Interviewer: The target is an Rrf2 family transcriptional regulator from Candidatus Aminicenantes bacterium: MKIPARIRYAVRILIELGKKKREPLPLHEIEKTQRVSSKFAKQILQPLERFGLVEGRRGRGGGYCLRLEPDKITLMDIFQAMGESMHLAPCLEAVGLCPRENYCGARDVWESLERILTDYFGRTTIRDLINKEQATGPD

The starting binder is this nanobody: QVQLQESGGGLVQAGGSLRLSCAASGSTVSRYATTWYRQAPGKQREWVATMLVFGGTSYASSVEGRFTLSRDNAKNTVYLQMNSLKPEDTAVYYCNLVLYGKDYWGQGTQVTVSS

A model of the two together, with the target as the first chain:
Amino acid sequence: MKIPARIRYAVRILIELGKKKREPLPLHEIEKTQRVSSKFAKQILQPLERFGLVEGRRGRGGGYCLRLEPDKITLMDIFQAMGESMHLAPCLEAVGLCPRENYCGARDVWESLERILTDYFGRTTIRDLINKEQATGPD
Amino acid sequence: QVQLQESGGGLVQAGGSLRLSCAASGSTVSRYATTWYRQAPGKQREWVATMLVFGGTSYASSVEGRFTLSRDNAKNTVYLQMNSLKPEDTAVYYCNLVLYGKDYWGQGTQVTVSS
Repeated sequence: MKIPARIRYAVRILIELGKKKREPLPLHEIEKTQRVSSKFAKQILQPLERFGLVEGRRGRGGGYCLRLEPDKITLMDIFQAMGESMHLAPCLEAVGLCPRENYCGARDVWESLERILTDYFGRTTIRDLINKEQATGPD
Repeated sequence: QVQLQESGGGLVQAGGSLRLSCAASGSTVSRYATTWYRQAPGKQREWVATMLVFGGTSYASSVEGRFTLSRDNAKNTVYLQMNSLKPEDTAVYYCNLVLYGKDYWGQGTQVTVSS
């Protein structure tokens, strides 16, 4: 099981935006620090902006900034903004996908694990991740 | 399946207020991020406001301080309270519920603000 690249980079970008407080972070700084192309960075930033998590500002001194405080943005919000599913198995994606749905013991296990992951990601904020990174930085 | 019904639009004088409703059936609104967009004639669709699953809200700068999101879980409905309306707020307003790459849209409700 792997967290999709779009999610991993969205999280990293949102952490950097959260560190900047209200100062815009230029696209070229995002490209440099995340080691990604302009195209890939925009593929991450566009859904985040459309969803209302970030704001793009034009002109000299422009860039991107958060629209909410980092403690108001959870990892689950990022999955939703990026259009990525958290489902661990195909049978969990909807009711009625599997003939064994009503008696499958394995389905119950996958569903329980999915709930644990969803609960954890629903409680983990961008502020929490910023704090973890700053705790390891220089004094 | 999840279905959305928007209501509360209409004609109002500048400075007035309207409350838009986005009522859902087929699922619980609190499981979704709720986003409002608007589209004026001849313009591209514009993001207005977002309510995240765990209560964070954000607003476009053009509406911040005038528009407020709320949710009534008992009625399975999300509201957009629009105060101090301006002619520039005239548009069709769309509610959007988003969960994991699936999104659901209402048909839109017209808001017209006269001067």

Where do they meet?

Designer: On a patch of target helices and loops. The binder's Ala33, Thr50, Leu52 and Val98 gather around target Phe51, while its Tyr100 lies against target Met76, Gln80, Glu84 and Ser85. All structures and outcomes here are computed, not measured. Numbering is sequential along each chain and follows no antibody scheme.

Interviewer: Suppose the binder carries Thr34 to Ile in CDR1, its first binding loop. Does it become a poorer binder?

Designer: No, it is predicted to be about as good, so Thr34 stays. Neither side chain touches the target steadily. Contacts shift elsewhere: binder Arg31 gains a salt bridge with target Asp119, for example, while binder Leu52 and Val98 come off target Phe51. Gains and losses may cancel.

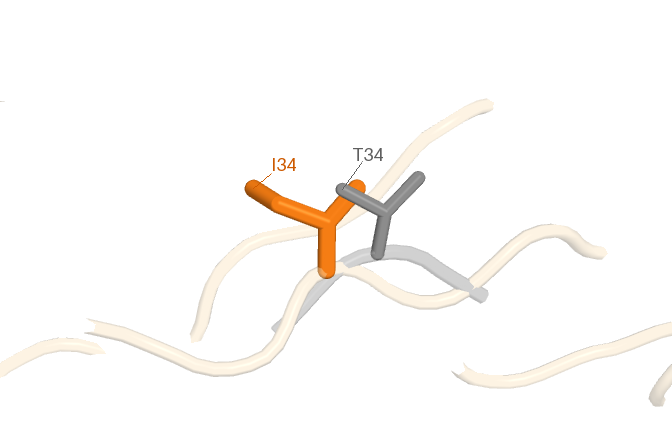
Thr34 to Ile, with the old side chain gray and the new orange; target residues, blue in these close-ups, are too distant to appear here. In every panel, a dashed line is a polar contact in that particular model; some don't hold up in repeat predictions, and the text doesn't count them.

Interviewer: Is the effect of Leu99 to Asp, in CDR3, positive, negative or null?

Designer: Null for predicted affinity, and the starting design remains the running best. Leucine only grazes target Gln80, whereas aspartate hydrogen-bonds to it. That bond may merely repay the cost of taking water away from a charged group.

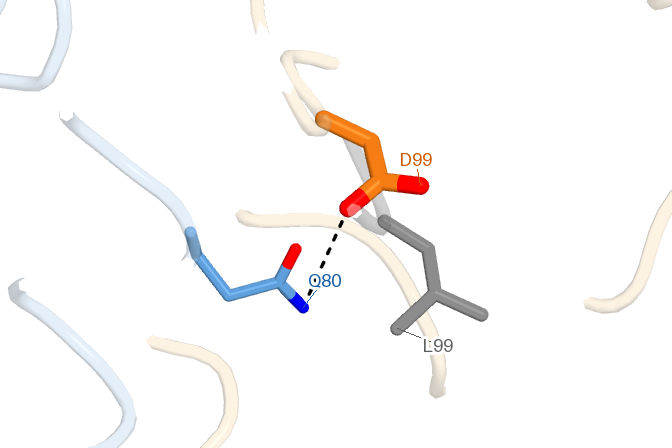
Leu99 to Asp, beside target Gln80.

Interviewer: Do Arg31 to Leu in CDR1 and Leu99 to Ile together make a stronger or weaker candidate?

Designer: Stronger, the prediction says, and both carry forward. The old residues each brush target Gln80. Now the backbones of binder Leu31 and Ala33 hydrogen-bond to it, while Ile99 makes no steady contact. Binder Tyr100 also trades packing on target Met76 for a hydrogen bond to His87. The added bonds may help, but neither substitution can be credited alone.

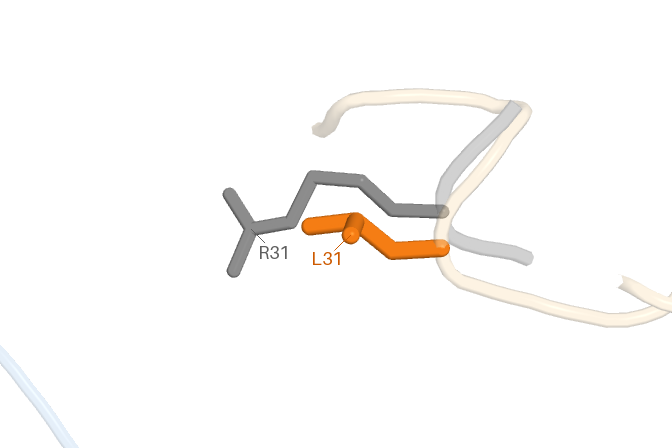
Arg31 to Leu, with no target residue near enough to draw.

Interviewer: Would swapping the running best for its Ala33 to Gly variant improve binding?

Designer: No, it is a predicted setback. This CDR1 position keeps its backbone bond to target Gln80, but without the methyl group it no longer touches Phe51. Binder Val98 leaves that ring too, and Leu31 loses its bond. Even a small side chain seems to support the nonpolar cluster.

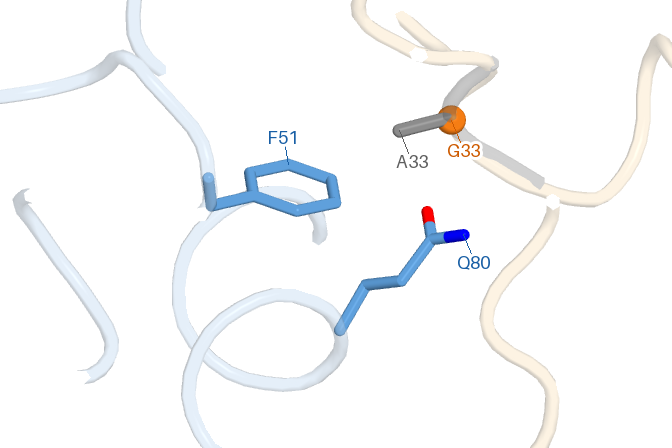
Ala33 to Gly, with target Phe51 and Gln80.

Interviewer: Does Thr50 to Met in CDR2, with Gly101 to Ala in CDR3, reduce binding?

Designer: Yes, predicted binding falls sharply. Binder Thr50 rests against target Phe51 and hydrogen-bonds to its backbone, while Gly101 skims target Gly83. The candidate has no reliable modelled pose. Methionine is longer and lacks threonine's hydroxyl, but either substitution could be responsible.

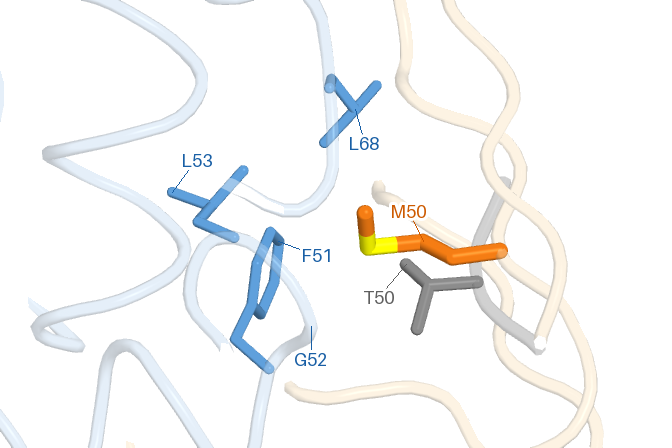
Thr50 to Met, with target Phe51, Gly52, Leu53 and Leu68.

Interviewer: I'm curious whether Val53 to Ile, in CDR2, holds the target more firmly.

Designer: No, less firmly, as modelled. Valine hardly reaches target Asp77 and Gln80. Isoleucine packs against target Met76 and Gln80, and binder Tyr32 also settles on Gln80. These contacts don't explain the decline: more packing need not mean a better design.

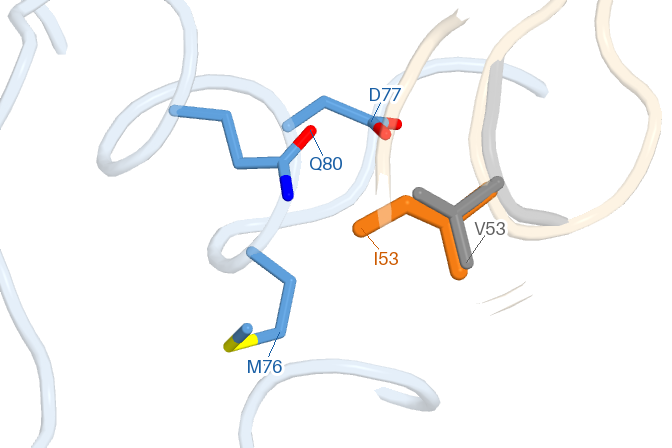
Val53 to Ile, with target Met76, Asp77 and Gln80.

Interviewer: Suppose Ile99 to Lys is present. Is this a poorer binder?

Designer: Yes, it is expected to be poorer, so Ile99 stays. Neither residue contacts the target steadily, leaving the cause unclear. A general objection to charge fits badly, since aspartate is tolerated here in the starting design.

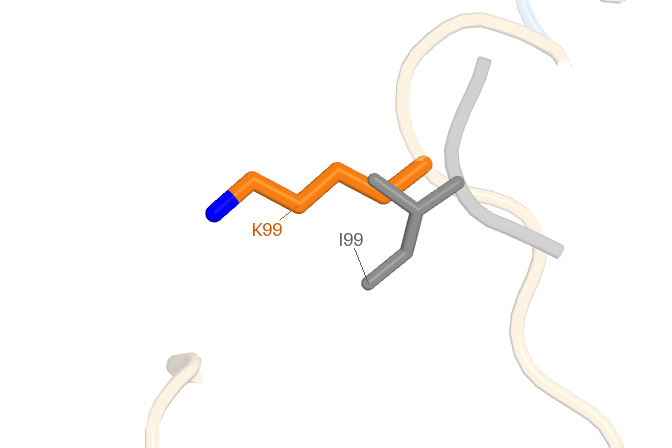
Ile99 to Lys, with no target residue within drawing range.

Interviewer: Is the effect of Phe54 to Gly, in CDR2, positive, negative or null?

Designer: Positive for computed affinity, making this the running best. The ring's contacts with target Thr74, Met76 and Gly122 go, but the backbones of binder Gly54 and Val53 now hydrogen-bond to target Asp77. Binder Tyr32 and Val53 also pack against target Gln80. Glycine's small size and flexibility may let the loop offer its backbone amides to the carboxylate. That apparently outweighs the other losses: binder Leu31's bond to target Gln80, Tyr37's to target Arg50, and Leu52's contact with target Phe51.

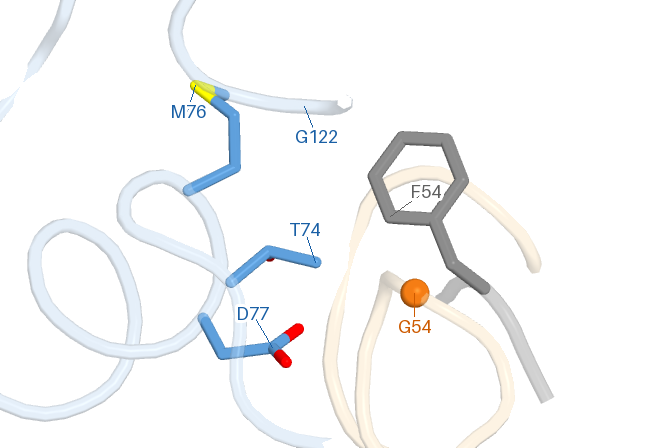
Phe54 to Gly, with target Thr74, Met76, Asp77 and Gly122.

Interviewer: Does Ser58 to Asn, also in CDR2, give a stronger or weaker candidate?

Designer: Far weaker, by prediction. Serine hydrogen-bonds to the backbone of target Gly52 and nestles against Arg67. With asparagine, the binder cannot be placed with confidence. Perhaps only a short polar side chain fits so close to the target's backbone.

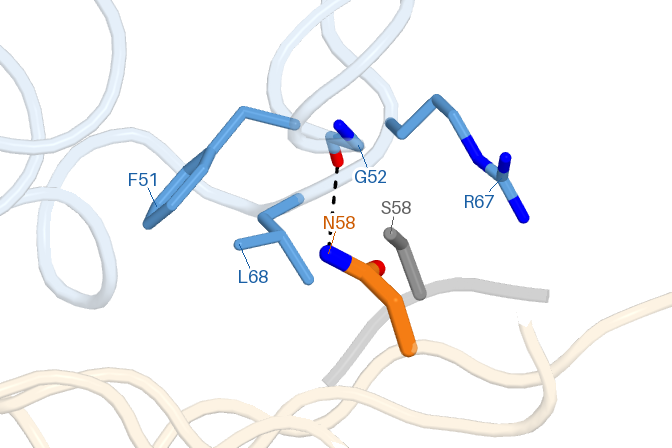
Ser58 to Asn, with target Phe51, Gly52, Arg67 and Leu68.

Interviewer: Would adopting Val98 to Ala, in CDR3, improve on the running best?

Designer: No, it is a modelled setback. Valine presses on target Phe51 and makes a backbone bond to Gln80, while alanine scarcely reaches either. Binder Gly54 also loses its bond to target Asp77. Some contacts return elsewhere, but alanine is probably too short to fill this space.

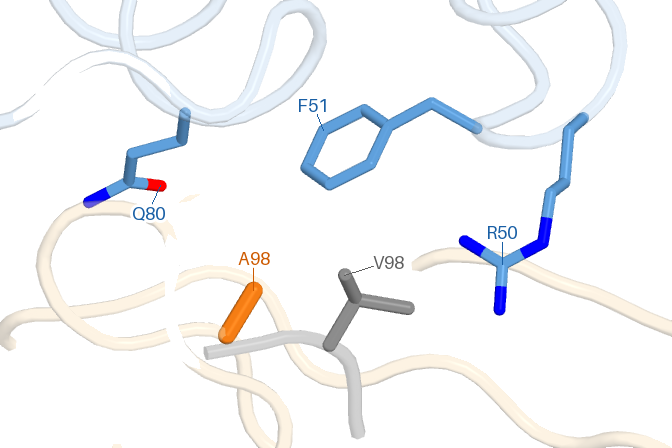
Val98 to Ala, with target Arg50, Phe51 and Gln80.

Interviewer: Does Thr57 to Ala in CDR2, with Asn96 to Tyr in CDR3, reduce binding?

Designer: Yes, the predicted loss is large. Binder Thr57 lightly touches target Leu68, and Asn96 does the same with target Arg50. No dependable pose emerges for the candidate. A bulky tyrosine might crowd the interface, but the two effects cannot be separated.

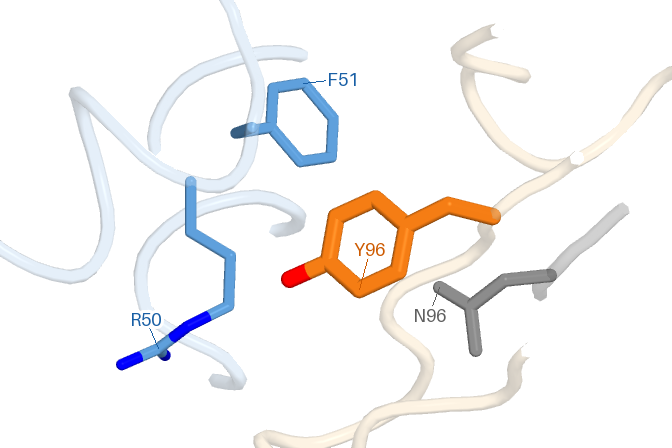
Asn96 to Tyr, with target Arg50 and Phe51.

Interviewer: Does Val98 to Ile leave the target bound more firmly?

Designer: No, less firmly in the prediction, so valine stays. Isoleucine still meets target Phe51 but loses the backbone bond to Gln80, although binder Leu31 regains its own. The extra carbon may fit less comfortably beside the ring.

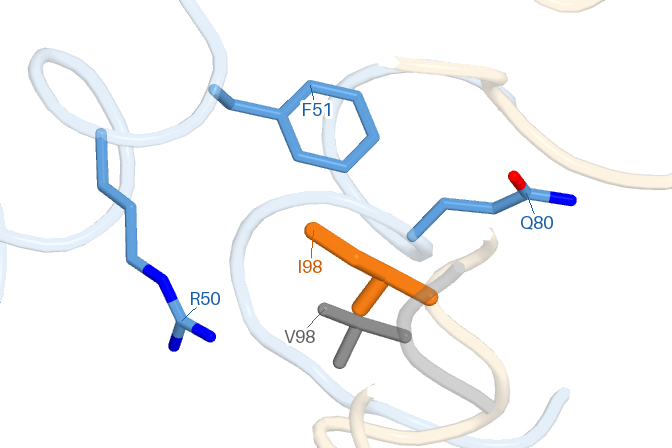
Val98 to Ile, with target Arg50, Phe51 and Gln80.

Interviewer: Suppose the substitution is Ala33 to Ile. Does the binder become poorer?

Designer: No, it is predicted to be better and becomes the running best. Alanine touches target Phe51 and bonds through its backbone to Gln80. Isoleucine instead packs across Phe51, Gln80 and Ala81. The broader nonpolar surface seems to outweigh losing the backbone bonds from binder positions 33 and 98.

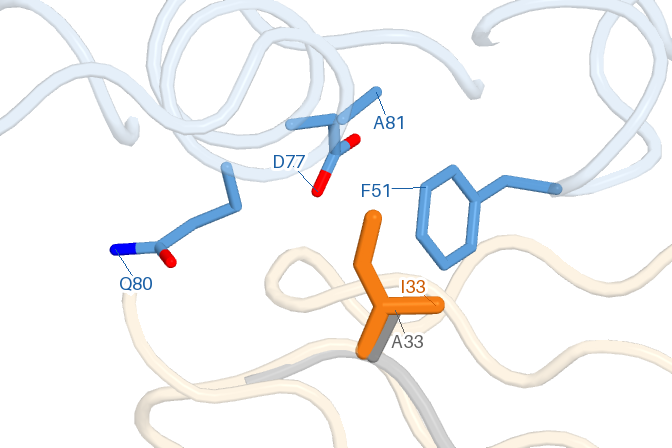
Ala33 to Ile, with target Phe51, Asp77, Gln80 and Ala81.

Interviewer: With Ile33 in place, is the effect of Val98 to Ile positive, negative or null?

Designer: Negative for predicted affinity. Both residues lie against target Phe51, and binder Tyr37 even recovers its bond to the backbone of target Arg50, so the contacts offer no explanation. With alanine also faring worse, I infer that valine's size suits this position.

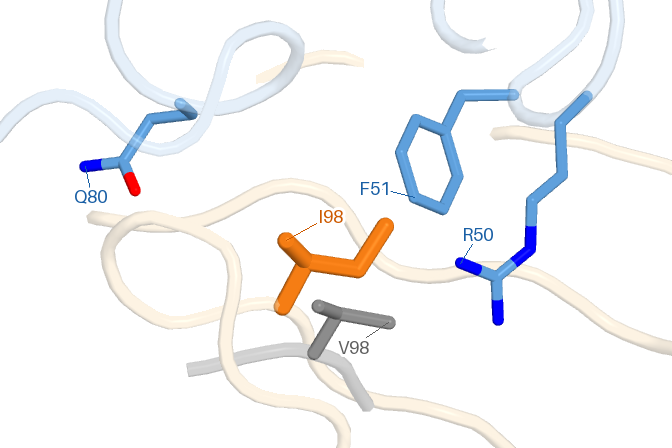
Val98 to Ile in the Ile33 design, with target Arg50, Phe51 and Gln80.

Interviewer: Is the Ile33 to Gly candidate stronger or weaker?

Designer: Much weaker, as computed. Packing against target Phe51, Gln80 and Ala81 gives way to a backbone bond to Gln80. Binder Val98 again leaves target Phe51, and Gly54 loses its bond to target Asp77. The progression from glycine through alanine to isoleucine suggests that nonpolar bulk matters here.

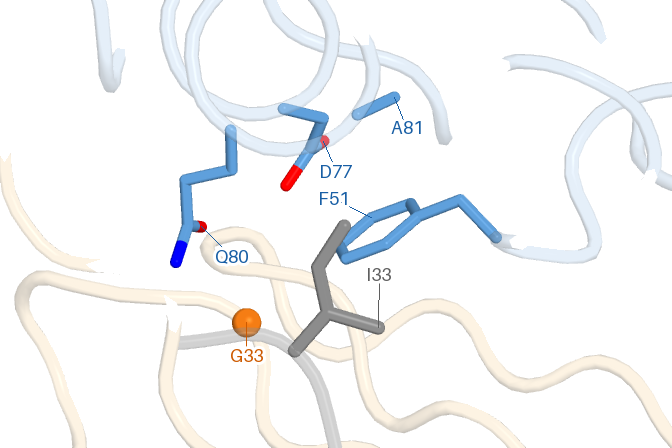
Ile33 to Gly, with target Phe51, Asp77, Gln80 and Ala81.

Interviewer: Would swapping the running best for its Tyr32 to Gln variant be an improvement?

Designer: No, a setback is expected. This CDR1 tyrosine leans on target Gln80, which the replacement only grazes. Binder Leu31 regains its bond to Gln80, but Ile33 comes off target Phe51. The aromatic ring may both cover the target and position its neighbour.

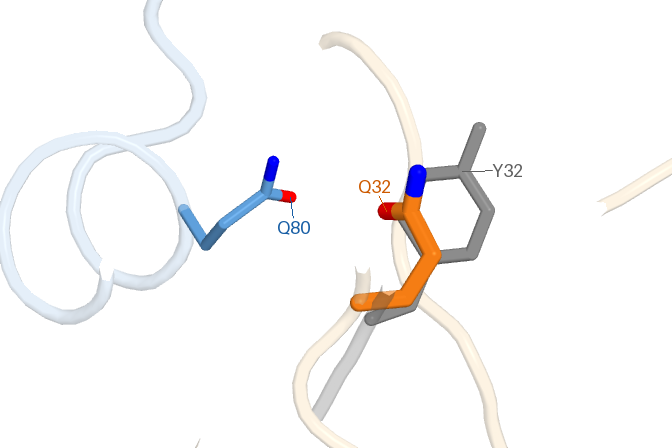
Tyr32 to Gln, beside target Gln80.

Interviewer: Which design is best overall?

Designer: The one combining Arg31 to Leu, Ala33 to Ile, Phe54 to Gly and Leu99 to Ile. It has a confidently modelled interface and is predicted to bind far better than the start: QVQLQESGGGLVQAGGSLRLSCAASGSTVSLYITTWYRQAPGKQREWVATMLVGGGTSYASSVEGRFTLSRDNAKNTVYLQMNSLKPEDTAVYYCNLVIYGKDYWGQGTQVTVSS

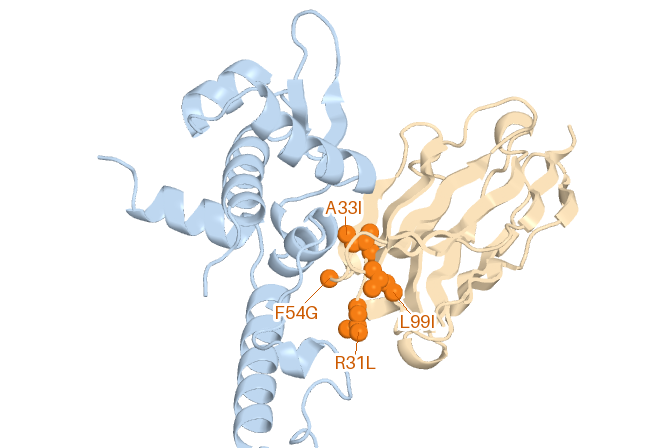
The final complex, with the target pale blue, the binder pale orange and the changed side chains as orange spheres.

Interviewer: What does this target want from a binder?

Designer: The predictions favor fitted nonpolar side chains around target Phe51: isoleucine at binder position 33 and valine at 98. They favor aromatic Tyr32 against target Gln80, and glycine at binder position 54, where the CDR2 backbone meets target Asp77. The binder's small hydroxyl residues, Thr50 and Ser58, bond to the target's backbone. Binder Trp47 and Tyr59 engage target Arg67, and Asp103 forms a salt bridge with target Arg50, though no candidate tests those three.

The predictions argue against glycine at binder position 33, alanine or isoleucine at 98, asparagine at 58, isoleucine at 53, glutamine at 32 and lysine at 99. Throughout, they favor how well a side chain fits over how many contacts it adds.